Scientist: The target is a CENP-V/GFA domain-containing protein from an unclassified Rhodanobacter, possibly just one domain of it.

Target: MTYLGSCLCGRVQFKAEGPAIDVHYCHCRMCQRATGSAFAILAWFDLGDVLWTHGRPKILRSSSTAQRGFCADCGTPLLLHYDGEHRLGLMVGTFERAADLVPLRHASLESRLPWTDISENADKDFIQPAAAVIAGSMSDTCCRLPGPQPTSSEIS

Starting minibinder: GVEINEDEIDEQNFDYDVVKKYFKEFEEEISDEALDNILQTIQLIISEEEFEKVTRKKLTQAGIDEAVQKEILELALEVFRALQEKRQ

How does the binder sit?

Colleague: Its second helix lies against target Trp52 and Arg56, the following loop reaches target His81 to Gly84, and its third helix covers target Leu47 to Asp49. These structures and all the binding outcomes are predictions, with no measurements behind them.

Scientist: Will tyrosine in place of Asp36 let the binder engage more strongly?

Colleague: Yes, much more strongly, by prediction. The aspartate forms a salt bridge with target Arg56. Tyrosine gives that up but packs against both Arg56 and Trp52, suggesting that this patch suits an aromatic ring. The pose also shifts, and binder Ile45 gains a backbone hydrogen bond with target Gly84. This mutant becomes the current lead.

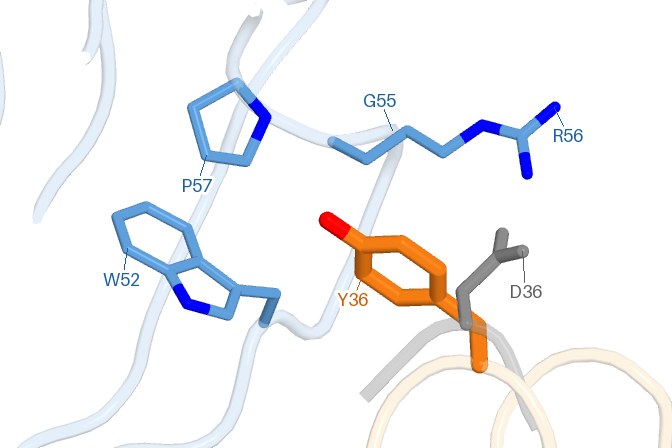
Tyrosine in place of Asp36 near target Trp52 and Arg56, with the old side chain gray, the new one orange and target residues blue. In every panel, a dashed line is a polar contact in that particular model; the text follows the consensus of the predictions, so the two can differ.

Scientist: Tighter or looser binding with phenylalanine in place of Glu50?

Colleague: Looser, as modelled. Both side chains rest on target His86, and phenylalanine removes a like charge near target Asp46. But the backbone bond to Gly84 disappears, which may outweigh that relief.

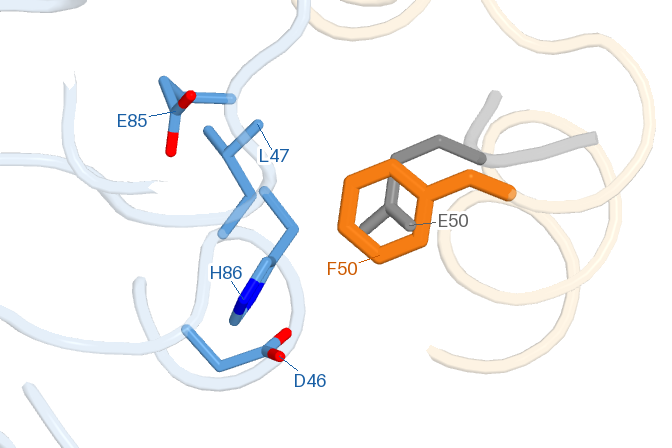
Phenylalanine in place of Glu50, near target Asp46 and His86.

Scientist: Is isoleucine in place of Leu44 tolerated?

Colleague: No, predicted affinity falls sharply. Leucine packs against target His81, whereas the mutant has no reliable placement. Branching next to the backbone may suit this loop poorly.

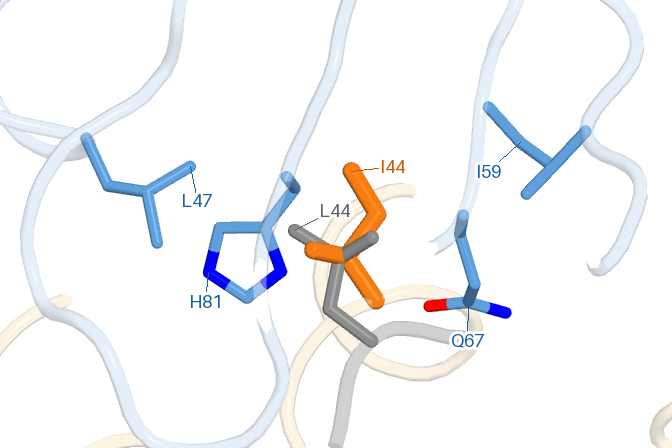
Isoleucine in place of Leu44, near target Leu47 and His81.

Scientist: Will alanine in place of Leu44 strengthen binding?

Colleague: No, it is predicted to be far weaker. Alanine only grazes target His81 and Gly84, probably lacking leucine's reach.

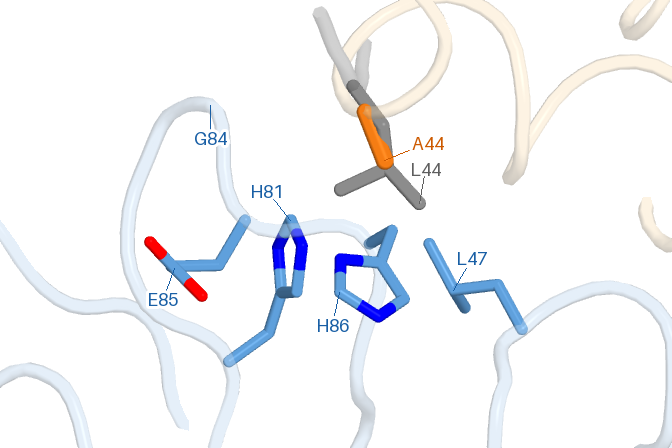
Alanine in place of Leu44 near target His81 and Gly84, with the old binder laid onto the new pose.

Scientist: Tighter or looser with asparagine in place of Asp17 and isoleucine in place of Lys53?

Colleague: Much looser, by prediction, with no dependable pose. In the current lead, Asp17 has no steady partner and Lys53 only brushes target Asp46, so the contacts explain little and neither mutation can be singled out.

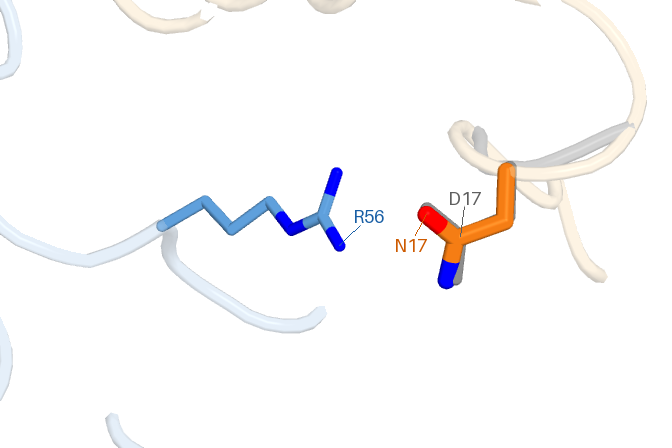
Asparagine in place of Asp17 near target Arg56, with the mutant laid onto the earlier pose.

Scientist: Is phenylalanine in place of Tyr16 tolerated?

Colleague: Yes, with computed affinity about unchanged. Either ring lies against target Arg56, so the hydroxyl seems dispensable at this stage. The current lead keeps tyrosine.

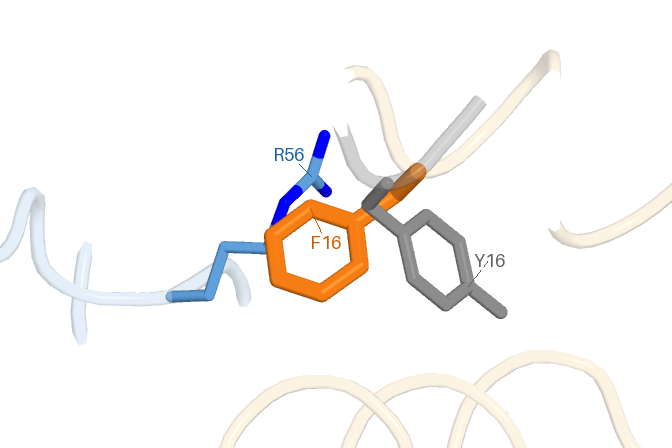
Phenylalanine in place of Tyr16, beside target Arg56.

Scientist: Will aspartates in place of both Tyr36 and Gln40 give a stronger hold?

Colleague: No, a far weaker one is expected. Tyr36 covers target Trp52 and Arg56, while Gln40 packs against and hydrogen-bonds to Trp52. The mutant finds no convincing pose, perhaps because short, charged side chains cover an aromatic surface poorly.

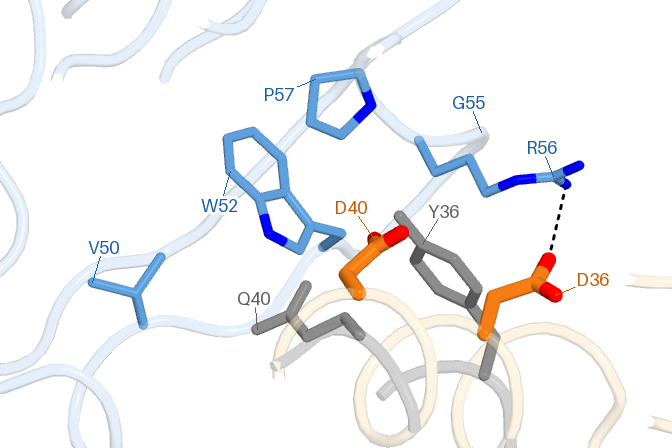
Aspartates in place of Tyr36 and Gln40, near target Trp52 and Arg56.

Scientist: Tighter or looser with threonine in place of Ile46?

Colleague: Much looser, in the model. Isoleucine packs against target Leu47, while the smaller, polar threonine makes no lasting contact. The neighboring backbone bond to target Gly84 goes too, so this hydrophobic contact may steady the loop.

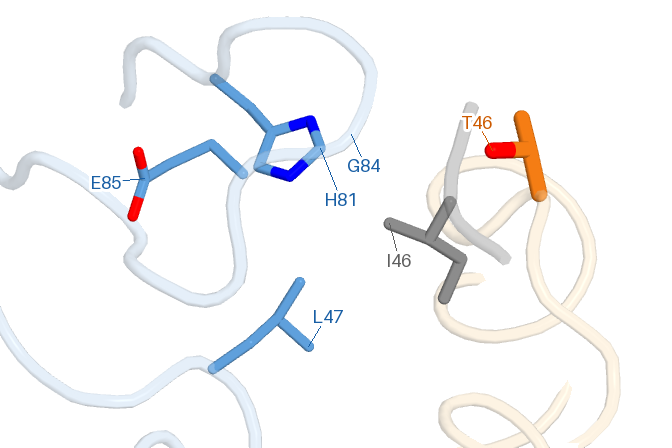
Threonine in place of Ile46, near target Leu47 and Gly84.

Scientist: Is isoleucine in place of Leu44 tolerated together with alanine in place of Val54?

Colleague: No, much of the predicted affinity is lost. Isoleucine here touches target Leu47 as well as His81, but alanine nearly gives up valine's packing on target Leu47 and Gly48. Since isoleucine fares badly alone, alanine's share is unclear.

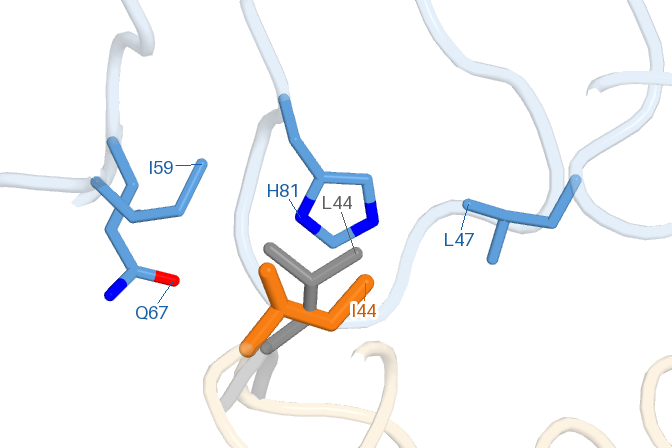
Isoleucine in place of Leu44, near target Leu47 and His81.

Scientist: Will histidine in place of Asn37 let the binder engage more strongly?

Colleague: No, far less strongly, by prediction. Asparagine nestles against target Leu51 and Trp52 and hydrogen-bonds to the Trp52 backbone. The mutant cannot be placed with confidence; a bulkier ring may not reproduce that geometry.

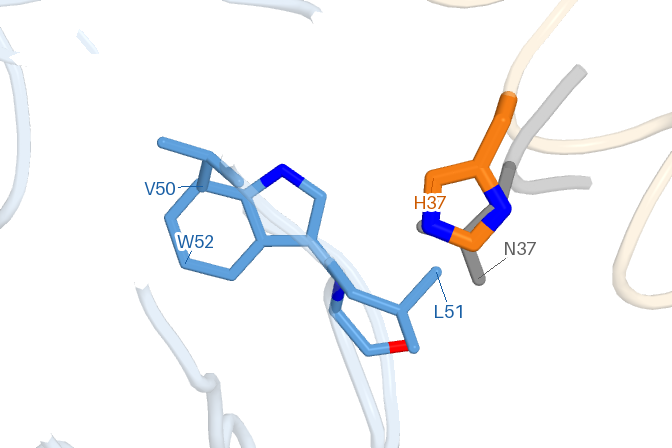
Histidine in place of Asn37, near target Leu51 and Trp52.

Scientist: Tighter or looser with phenylalanine in place of Gln40 and tryptophan in place of Glu50?

Colleague: Much tighter, as computed, and this becomes the current lead. Phenylalanine trades glutamine's hydrogen bond to target Trp52 for a hydrophobic pocket lined by target Trp52, Pro57, Ile59, Leu79 and Leu88. Tryptophan keeps the contact with target His86 and removes the like charge near target Asp46. Filling the pocket is a plausible cause, but neither mutation appears alone.

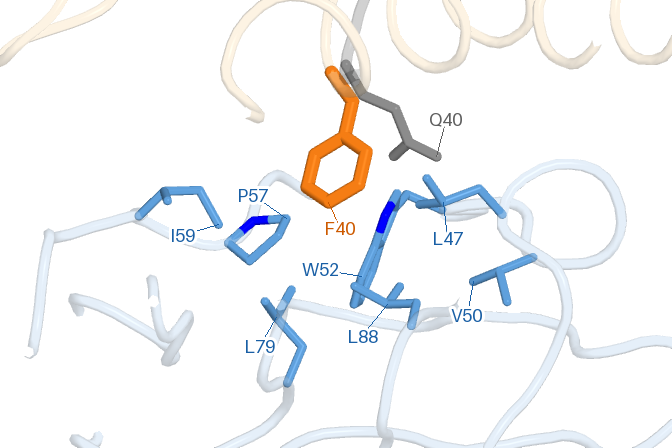
Phenylalanine in place of Gln40, among target Trp52, Pro57, Ile59, Leu79 and Leu88.

Scientist: Is leucine in place of Asp17 tolerated?

Colleague: No, predicted affinity drops. In the current lead, Asp17 now forms a salt bridge with target Arg56. Uncharged leucine cannot, and finds no other steady partner.

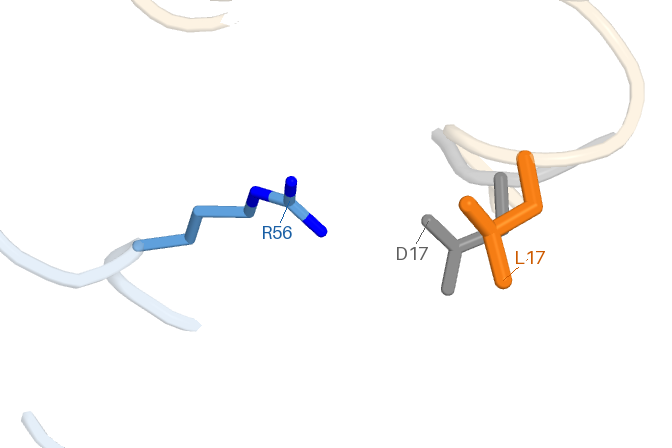
Leucine in place of Asp17, near target Arg56.

Scientist: Will arginine in place of Asn13 strengthen binding?

Colleague: No, it is modelled as about equally strong. Neither side chain holds a steady contact with the target, and the current lead stays.

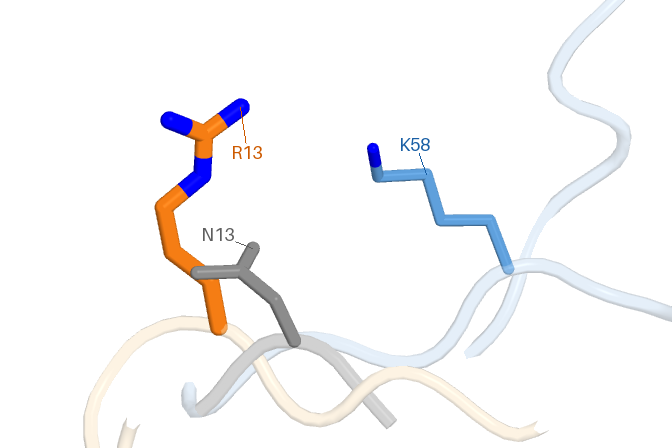
Arginine in place of Asn13, near target Lys58.

Scientist: Tighter or looser with asparagine in place of Ile45?

Colleague: Tighter, by prediction. Asparagine keeps isoleucine's packing on target Asp83 and the backbone bond to Gly84. It adds a hydrogen bond to Asp83, and its backbone bonds to target Gln67, so an amide seems to suit this polar edge. Elsewhere, binder Glu11 and Gln12 gain contacts, while Tyr36 leaves target Trp52. This mutant is now the current lead.

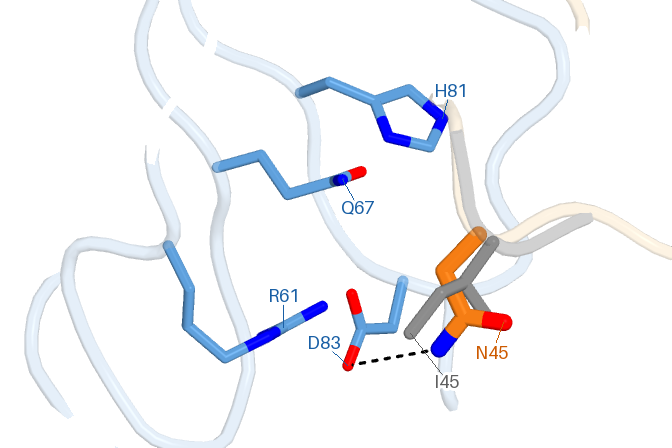
Asparagine in place of Ile45, near target Gln67 and Asp83.

Scientist: Is arginine in place of Lys53 tolerated?

Colleague: Yes, with expected affinity about the same. The charge is conserved and neither residue steadily touches the target. Lysine stays.

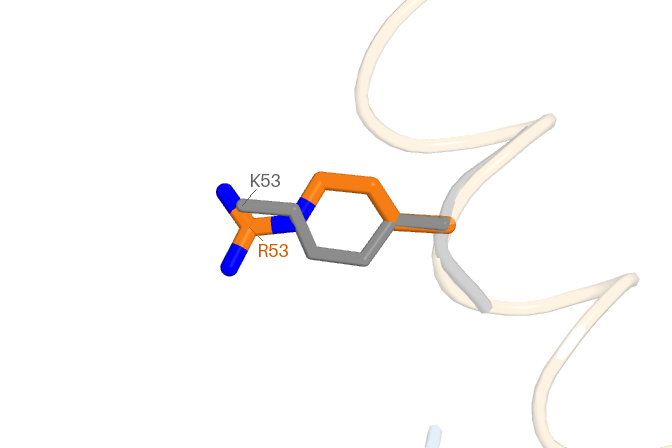
Arginine in place of Lys53, with no target residue close enough to draw.

Scientist: Will glutamate in place of Asp17, with tyrosine in place of Leu44, give stronger engagement?

Colleague: No, the prediction is far weaker. Glutamate keeps the charge yet loses the salt bridge to target Arg56. Tyrosine adds target Leu88 to leucine's contacts with Leu47 and His81, but binder Glu11 and Gln12 stop packing against target Arg61. Either mutation could be responsible.

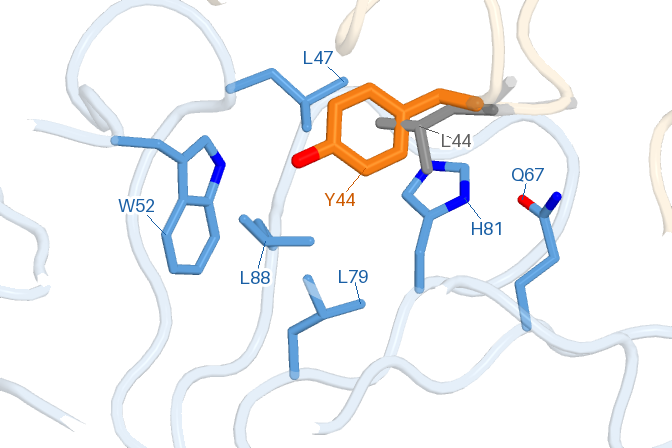
Tyrosine in place of Leu44, near target Leu47, His81 and Leu88.

Scientist: Tighter or looser with isoleucine in place of Asp17?

Colleague: Looser, as modelled. As with leucine, the salt bridge to target Arg56 vanishes and nothing replaces it, which probably explains the decline.

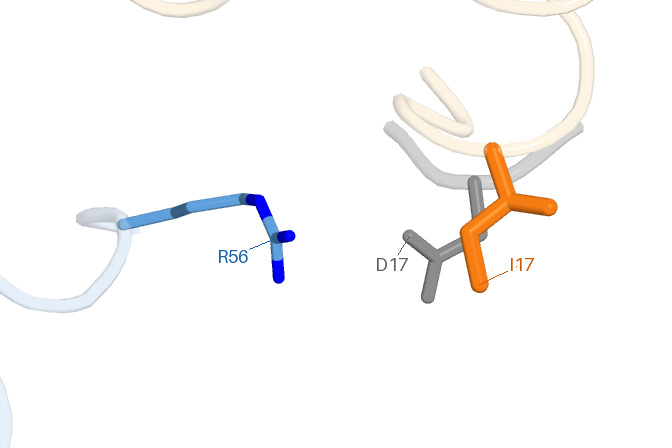
Isoleucine in place of Asp17, near target Arg56.

Scientist: Which design comes out best overall?

Colleague: The one carrying Tyr36, Phe40, Asn45 and Trp50. It is predicted to bind far better than the start, with a confidently modelled interface.

Final design: GVEINEDEIDEQNFDYDVVKKYFKEFEEEISDEALYNILFTIQLNISEEWFEKVTRKKLTQAGIDEAVQKEILELALEVFRALQEKRQ

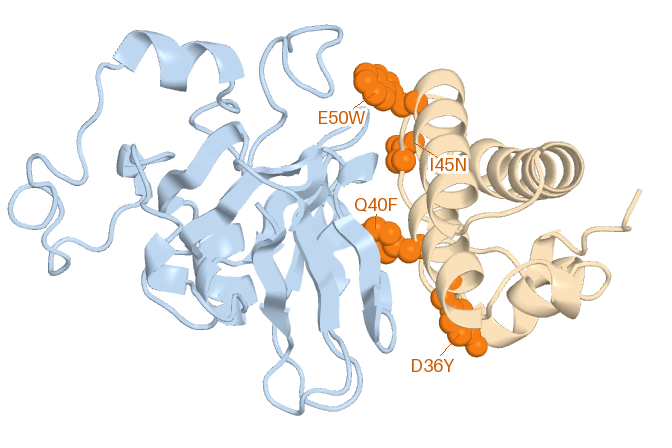
The final complex, with the target pale blue, the binder pale orange and side chains that differ from the start as orange spheres.

Scientist: What does this target want from a binder?

Colleague: The predictions favor a hydrophobic center with well-placed polar groups around it. On the binder, that means Phe40 in the pocket beside target Trp52, Leu44 against target His81, and Ile46 and Val54 over target Leu47. Trp50 rests on target His86, though its own contribution is unresolved. Target Arg56 is best met by rings at binder positions 16 and 36 and an aspartate at 17. Small amides suit the hydrogen bonds: binder Asn37 to the target's Trp52 backbone, and Asn45 to target Asp83.

They disfavor isoleucine or alanine at binder position 44, threonine at 46, histidine at 37, paired aspartates at 36 and 40, aliphatic side chains at 17, and phenylalanine alone at 50. Arginine at 13 or 53, neither in steady contact with the target, offers no predicted gain.